A tyrosine set between a proline and an aspartate in a surface loop is the landmark of this site on translation initiation factor IF-1 1 from Cupriavidus metallidurans. The site takes in that loop and the largely hydrophobic strand residues beside it, and the binder is an antibody Fv. Nothing here is measured in the laboratory: the structures and all effects on binding are computed predictions.

Target sequence: MAKEELIEFGGVVSEALPDNRYRVTLENGVEIWAYASGKMQKHRIRILAGDRVTLEMSPYDLTKGRINFRHKS

Starting design: VH: QVQLQESGPGLVKPSQTLSLTCSFSGFSSSPALTKDGWIRQPSGKGLEWLAHILWTDSKHYNPSLKSRLTISKDTSKNQVSLKITSVTAADTAVYFCAHEEKDPKLEEYWGQGTLVTVSS VL: DIQMTQSTSSLSASVGDRVTITCRASQSIDGSLNWYQQKPGKAVKLLIYYASELASGVPSRFSGSGSGTDYTLTISSLQQEDFATYFCQQLYEGPITFGQGTKLEIK

Predicted complex (target, then binder):
Amino acid sequence: MAKEELIEFGGVVSEALPDNRYRVTLENGVEIWAYASGKMQKHRIRILAGDRVTLEMSPYDLTKGRINFRHKS
Amino acid sequence: QVQLQESGPGLVKPSQTLSLTCSFSGFSSSPALTKDGWIRQPSGKGLEWLAHILWTDSKHYNPSLKSRLTISKDTSKNQVSLKITSVTAADTAVYFCAHEEKDPKLEEYWGQGTLVTVSS
Amino acid sequence: DIQMTQSTSSLSASVGDRVTITCRASQSIDGSLNWYQQKPGKAVKLLIYYASELASGVPSRFSGSGSGTDYTLTISSLQQEDFATYFCQQLYEGPITFGQGTKLEIK
């Protein structure tokens, strides 16, 4: 899927789950489950509860969300 | 329990604008990721996705019809509407609305469909 | 556009049979596939999402499997209420597209 079809938005990790899965609270208060992107897994970027993240989601398939960036703060 | 009901004109003349409304009831006040859209099925044919609108108000249209389609949502009335301009006989179909929400499991609901016939 | 092909348009089976319905995508869709049940005069019902996840309220006799381009819906023991048309839907990229449907007829 081309990157320009993805929706980007921010969130805060609520819970880290096994197998690089995360529960993330979005800016609108909605909680979703997401996976770390292959890029983040390849670079072994550690994501913890409380981290601010950027997510990508398909505008067609609401089951496909992923974390593509962790913000420093 | 979530229920959806399509409302439409039944009969539309060629070149006119077809207006459809989907009314939702039984919704929880819980926040959710949502996708609301329209699908049609001509008699004896397959399903064709037309458009949907996301909880972000982002709108997505089937490119084969995109210049003729307008989708909108009125969250205060729990309604999603579709307009199709310049209709022809090819737009004769049963029109369905569908509501999808994820929080965190996926739930999806369709209306029973409404027949729209384009005929002079 | 991604074309979804259900090679069987009509299938006859008896109550109690194991039934498999197939769906093939014109390119890999990475599991972004739903299965639906359609009965005349009734709302379409989601059965399976994300290729293999059972939707709420759907009997456990329904299951989905597949990856890449090839996907299947299985009914492990056919019941009389399962007489319907079944279709797949890809959500991998726009426009969202559907298979043409497989009508399941009970002998």

Numbering runs sequentially along each chain and follows no antibody scheme. Binder residues are marked heavy or light, and all others belong to the target.

At the start, the target tyrosine, Y60, is surrounded by heavy W49, heavy H52, light L91 and light I96. Heavy K35 hydrogen-bonds to its backbone, and heavy H52 to that of P59. Heavy L33 and heavy W55 cover the strands, while light D30 and light S32 make polar contacts around target D61 and K64.

## Step 1: light Y49T+I96Y

Light Y49T+I96Y makes a far poorer predicted binder than the starting design, which remains the current lead. Light Y49, in the framework, originally rests against target T63, and light I96, in CDR-L3, against Y60. The variant cannot be placed reliably on the target, so there are no new contacts to compare. A tyrosine may crowd Y60, and a threonine may fall short of T63, but the two changes cannot be judged separately.

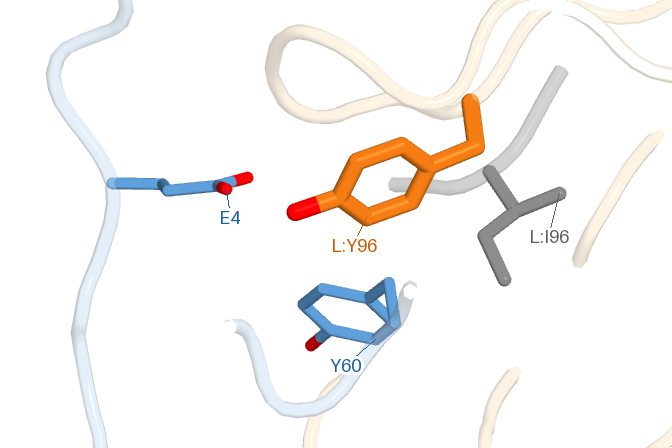
Light I96Y is shown near target E4 and Y60, with the old side chain in gray, the new one in orange and target residues in blue. Each close-up shows one of several predicted models, with close polar atoms joined by dashes; the text follows the consensus of the predictions, so the two can differ.

## Step 2: heavy H60L

With heavy H60L, the design is a better predicted binder and becomes the current lead. The CDR-H2 histidine touches only target P59, whereas leucine lies against both P59 and Y60. A nonpolar side chain plausibly suits these adjacent rings better than a polar imidazole does. Elsewhere, heavy W55 reaches L62 and light Y50 hydrogen-bonds to K64, while heavy E100 and heavy K102 give up their packing against the loop.

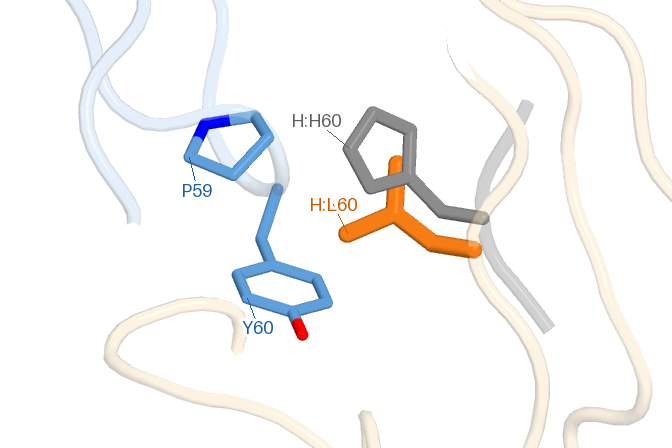
Heavy H60L is shown beside target P59 and Y60.

## Step 3: heavy P104A

Heavy P104A leaves predicted binding about level with the current lead and is not kept. The CDR-H3 proline only grazes target E31, and alanine is similarly faint against E31 and W33. Heavy K102 gains contact with L62 and T63, and heavy P31 with V30, while heavy L54 loses I7. The proline ring appears dispensable, though removing it alone brings no benefit.

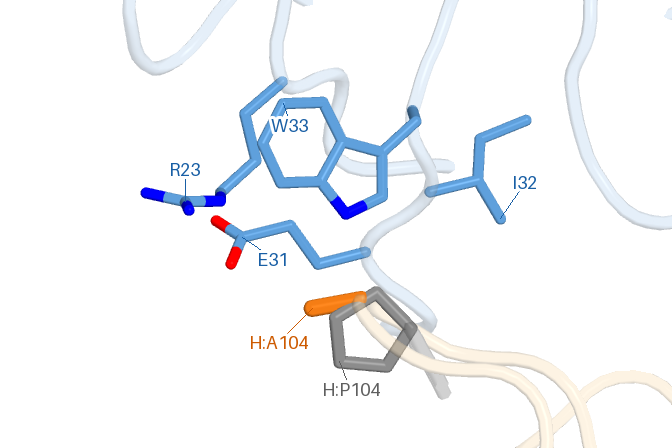
Heavy P104A is shown with target R23, E31, I32 and W33.

## Step 4: heavy W55F

Heavy W55F gives a poorer predicted binder, so the tryptophan stays. From CDR-H2 it spans target F9, M57 and L62, while phenylalanine reaches only F9. Both side chains are aromatic, which suggests that size matters here: the broader indole can bridge the strands and the loop. Heavy L33 also loses L26, and light Y49 and light Y50 leave T63, although heavy L106 picks it up.

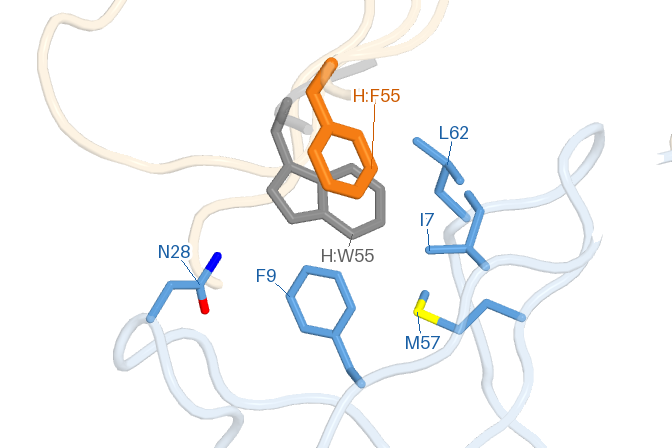
Heavy W55F is shown among target I7, F9, N28, M57 and L62.

## Step 5: heavy L33E + light Y92R

The pair heavy L33E + light Y92R is a poorer predicted binder and is dropped. Heavy L33, in CDR-H1, sits on target L26, V30 and M57; with glutamate there, the pose shifts and the side chain meets I32 instead. Light Y92, in CDR-L3, merely brushes M1, and the arginine contacts E4 but brings its positive charge close to K64. A carboxylate on a hydrophobic patch and repulsion from the lysine are both plausible costs, and this step does not distinguish them.

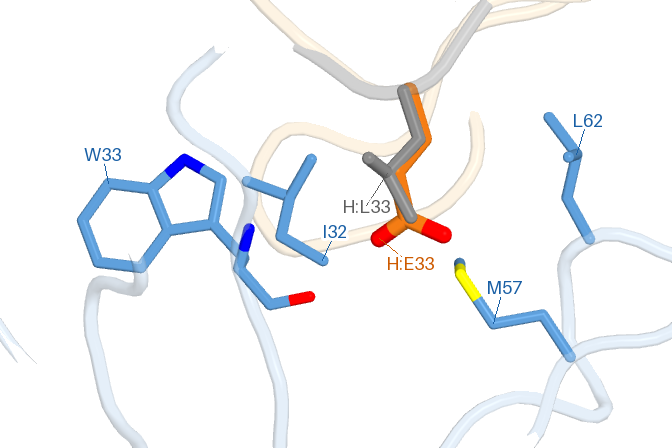
Heavy L33E is shown with target I32, W33, M57 and L62, the old binder overlaid on the new pose.

## Step 6: heavy D103G + light L91T

Heavy D103G + light L91T is neither a better nor a poorer predicted binder, and the current lead stands. Heavy position 103 skims target V30 and E31 with either residue. In CDR-L3, the shorter threonine keeps the leucine's contact with D61 but loses Y60. New contacts from heavy K102 to L62, heavy L106 to T63 and the light D30 backbone to K64 may offset that loss and those of light Y50 at T63 and K64.

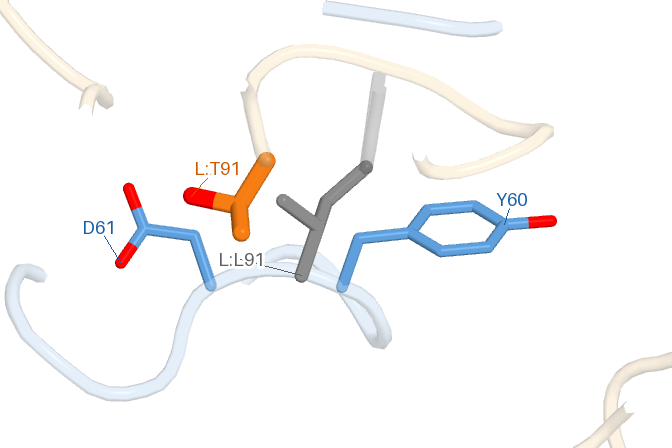
Light L91T is shown next to target Y60 and D61.

## Step 7: heavy L60I

Predicted binding is essentially unchanged by heavy L60I, so leucine is retained. Isoleucine touches target P59 and Y60 just as leucine does, and no other contact changes. The position seems to suit an aliphatic side chain of this size, wherever it branches.

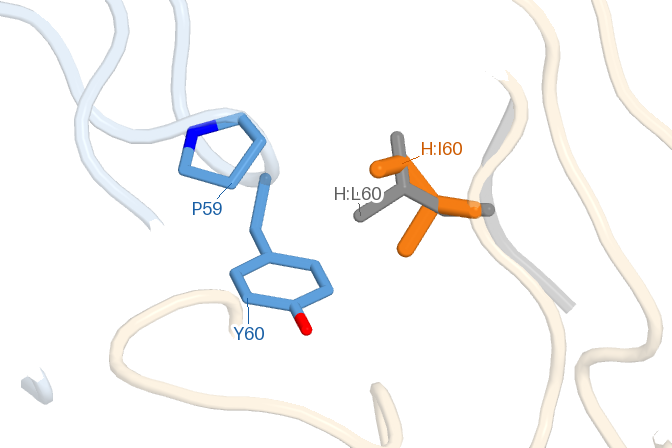
Heavy L60I is shown beside target P59 and Y60.

## Step 8: light Y92N

Light Y92N yields a poorer predicted binder and is set aside. The tyrosine has only a glancing contact with target M1, while asparagine forms a hydrogen bond to K64. However, light Y50 loses its own bond to K64 and its contact with T63, and heavy L33 loses M57, even as other heavy residues gain contact with L62 and T63. The new bond may simply replace an old one, but the contacts do not clearly explain the decline.

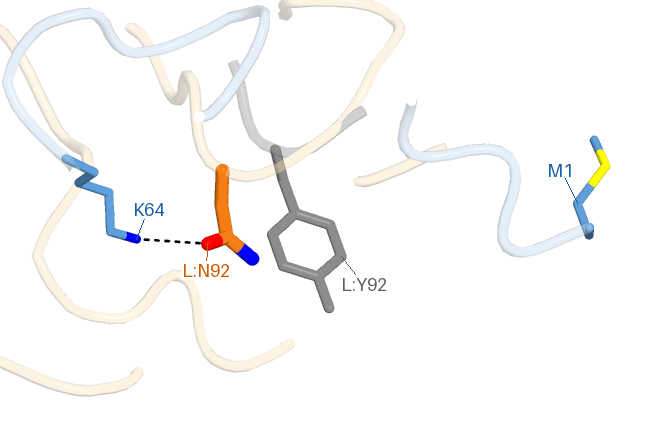
Light Y92N is shown with target M1 and K64.

## Step 9: heavy P104V

Heavy P104V is about as good a predicted binder as the current lead and is not carried forward. Valine trades the proline's slight touch on target E31 for an equally slight one on W33. As with alanine, heavy K102 gains L62 and T63 while heavy L54 loses I7. None of these small side chains seems to find much target surface from heavy position 104.

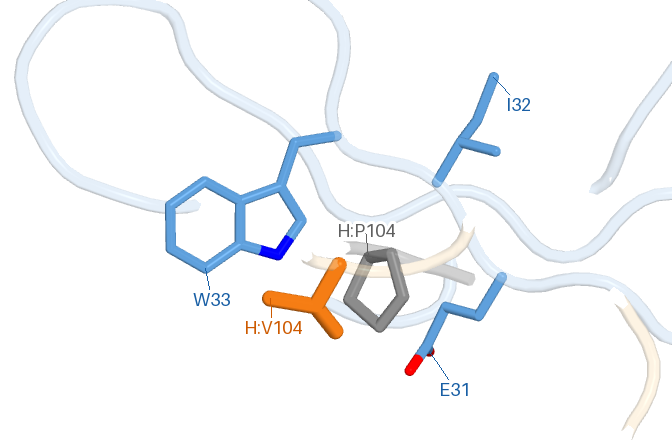
Heavy P104V is shown near target E31, I32 and W33.

## Step 10: heavy K35I

After heavy K35I, the design is a poorer predicted binder, and the lysine stays. This CDR-H1 residue donates a hydrogen bond to the backbone of target Y60. Isoleucine makes nonpolar contact with Y60 and L62 but cannot supply that bond. The bonds from heavy H52 to the P59 backbone and from light S32 to D61 also disappear, and heavy E100 ends up near the like-charged D61. The lysine probably supports a polar network that extra hydrophobic contact does not replace.

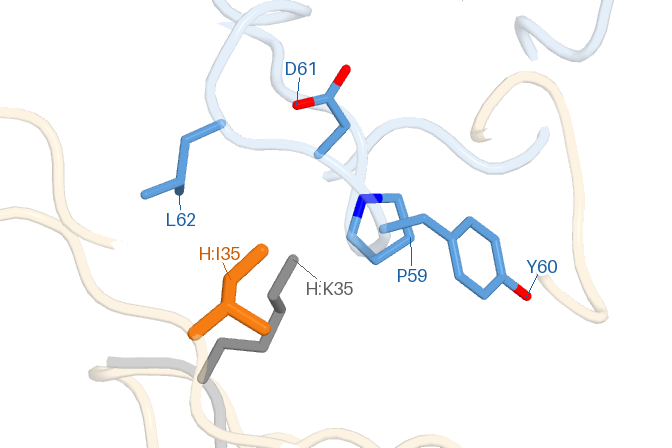
Heavy K35I is shown against target P59, Y60, D61 and L62.

## Step 11: heavy L33T + light S32R

Heavy L33T + light S32R produces a comparable predicted binder, leaving the current lead in place. Threonine gives up the leucine's contacts with target L26, V30 and M57, and its backbone hydrogen-bonds to N28, while neighbouring heavy T34 takes up V30 and L62. In CDR-L1, arginine replaces the serine's hydrogen bond to D61 with a salt bridge and a bond to that residue's backbone. Gains at the aspartate may balance losses on the strands, though neither change is tested alone.

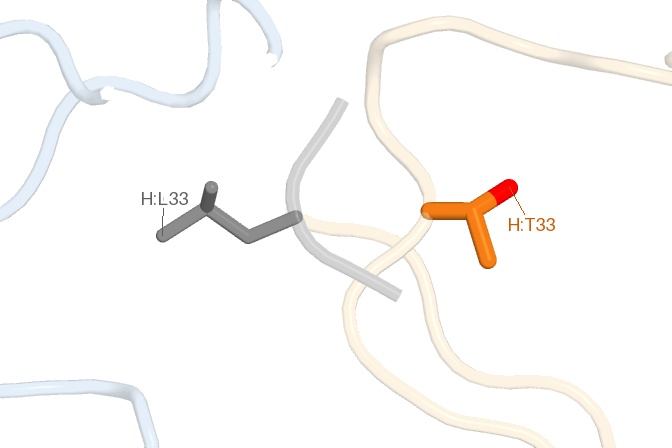
Heavy L33T is shown with the old binder overlaid on the new pose and no target residue near enough to draw.

## Step 12: light Y92W+G94V

Light Y92W+G94V is a far poorer predicted binder and is discarded. In the current lead these CDR-L3 residues hardly reach the target, with light Y92 near M1 and light G94 near Y60. No dependable pose emerges for the variant, so contacts cannot explain the result. Both changes add bulk, and valine may crowd Y60 or disfavor a backbone shape that glycine allows.

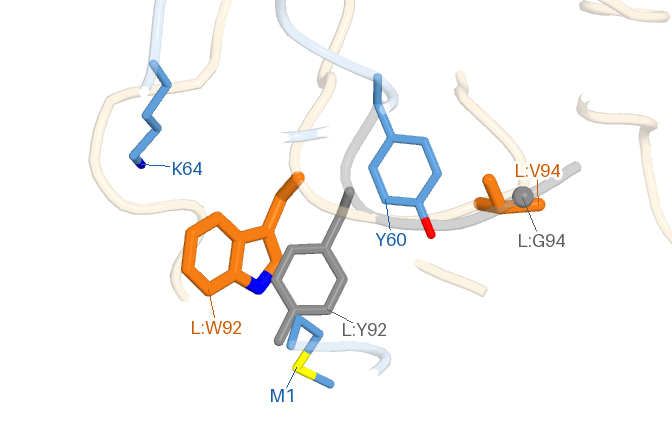
Light Y92W+G94V is shown with target M1, Y60 and K64.

## Step 13: heavy K102V+P104A

Heavy K102V+P104A makes a better predicted binder, and both changes join heavy H60L in the current lead. Valine exchanges the lysine's hydrogen bond to the target T63 backbone for nonpolar contact with L62. Alanine, which unlike proline has a backbone NH, now forms a main-chain hydrogen bond with the E31 backbone. Between them, heavy D103 settles against V30 and also bonds to the E31 backbone. Heavy L54 gains L62, while light Y50 loses its T63 contact and its bond to K64.

CDR-H3 thus engages the target strand more closely. Since heavy P104A alone is neutral in step 3, the gain comes from the valine or from the two changes together.

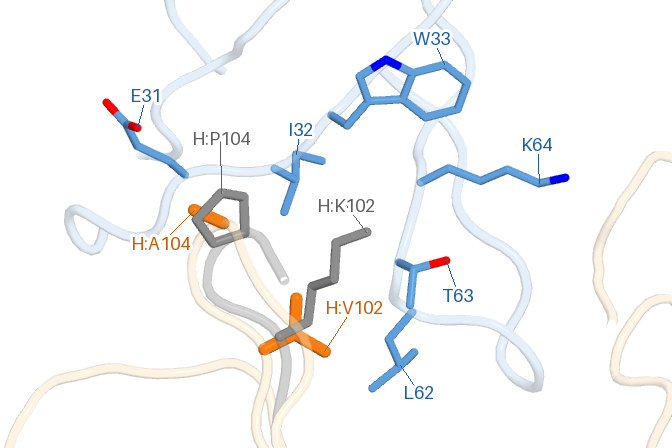
Heavy K102V+P104A is shown with target E31, I32, W33, L62, T63 and K64.

## Step 14: heavy V102W+D103K

With heavy V102W+D103K, the design is a poorer predicted binder, and neither change is kept. Tryptophan extends the valine's contact with target L62 to I32, W33 and T63, and bonds to the E31 backbone. Lysine bonds to E31 through its main chain but loses the aspartate's contact with V30. Heavy A104 also loses its backbone bond to E31, heavy L54 leaves L62, and heavy L106 leaves T63. The larger side chain or the charge reversal may disturb the fit of CDR-H3 by more than the added contacts repay.

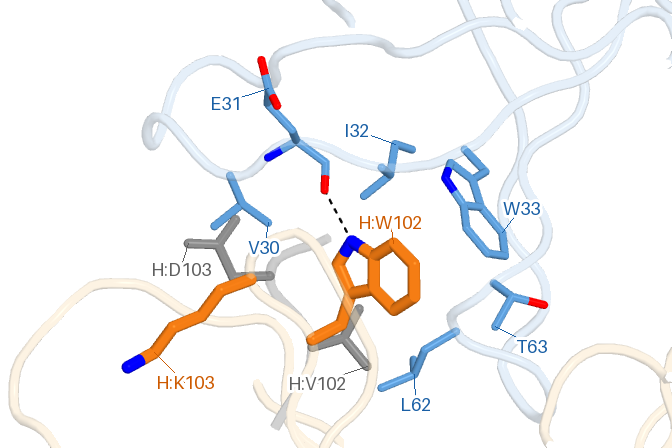
Heavy V102W+D103K is shown with target V30, E31, I32, W33, L62 and T63.

## Step 15: light S32G

Light S32G makes little difference to predicted binding and is not adopted. Serine hydrogen-bonds to target D61 and K64, whereas glycine scarcely meets D61. Light Y50 loses W33 and light L91 loses Y60, while the heavy A104 backbone gains a bond to W33. The serine's bonds may be worth little, perhaps because water can satisfy these charged residues instead.

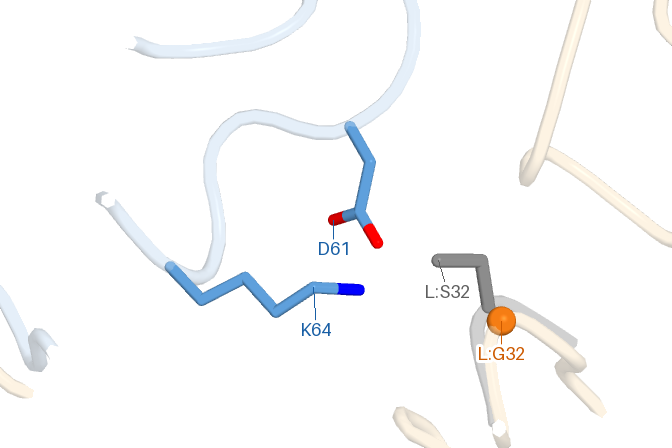
Light S32G is shown beside target D61 and K64.

## The resulting design

The best design is the one from step 13, carrying heavy H60L+K102V+P104A with the light chain unchanged. It is a far better predicted binder than the start, and its modelled interface is moderately confident.

Final design: VH: QVQLQESGPGLVKPSQTLSLTCSFSGFSSSPALTKDGWIRQPSGKGLEWLAHILWTDSKLYNPSLKSRLTISKDTSKNQVSLKITSVTAADTAVYFCAHEEVDAKLEEYWGQGTLVTVSS VL: DIQMTQSTSSLSASVGDRVTITCRASQSIDGSLNWYQQKPGKAVKLLIYYASELASGVPSRFSGSGSGTDYTLTISSLQQEDFATYFCQQLYEGPITFGQGTKLEIK

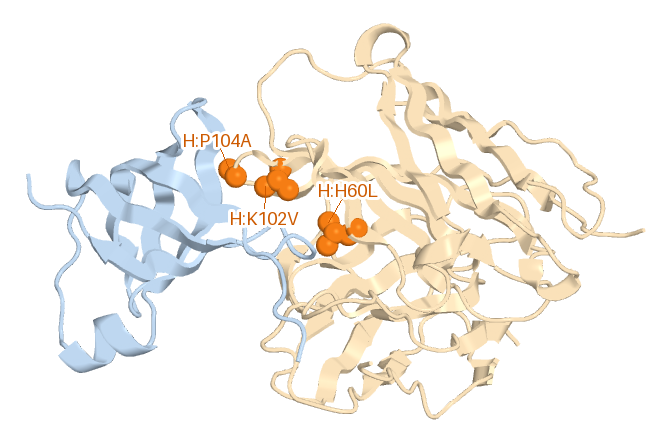
The whole final complex is shown with the target in pale blue, the binder in pale orange and side chains that differ from the start as orange spheres.

## What this target wants

The predictions favor a snug, largely nonpolar enclosure for target P59 and Y60, built from heavy W49, heavy H52, light L91, light I96 and a leucine or isoleucine at heavy 60. They also favor polar partners for the loop's backbone, supplied by heavy K35 and heavy H52. Over the hydrophobic strands, tryptophan at heavy 55 is preferred to phenylalanine. Leucine at heavy 33 covers the same region, although threonine is tolerated alongside light S32R.

In CDR-H3, the favored combination is heavy V102, heavy D103 and heavy A104, which puts a compact hydrophobe on target L62 and hydrogen bonds on the E31 backbone. Light 32 appears permissive.

The predictions argue against replacing heavy K35 with a hydrophobe, shrinking heavy W55, or combining bulk at heavy 102 with positive charge at heavy 103. An acid at heavy 33 is suspect, though untested alone. CDR-L3 calls for particular care. Every variant that replaces light Y92 is a poorer predicted binder despite that residue's slight contact, and both large declines include a bigger side chain near target Y60, at light 94 or light 96, each alongside another change.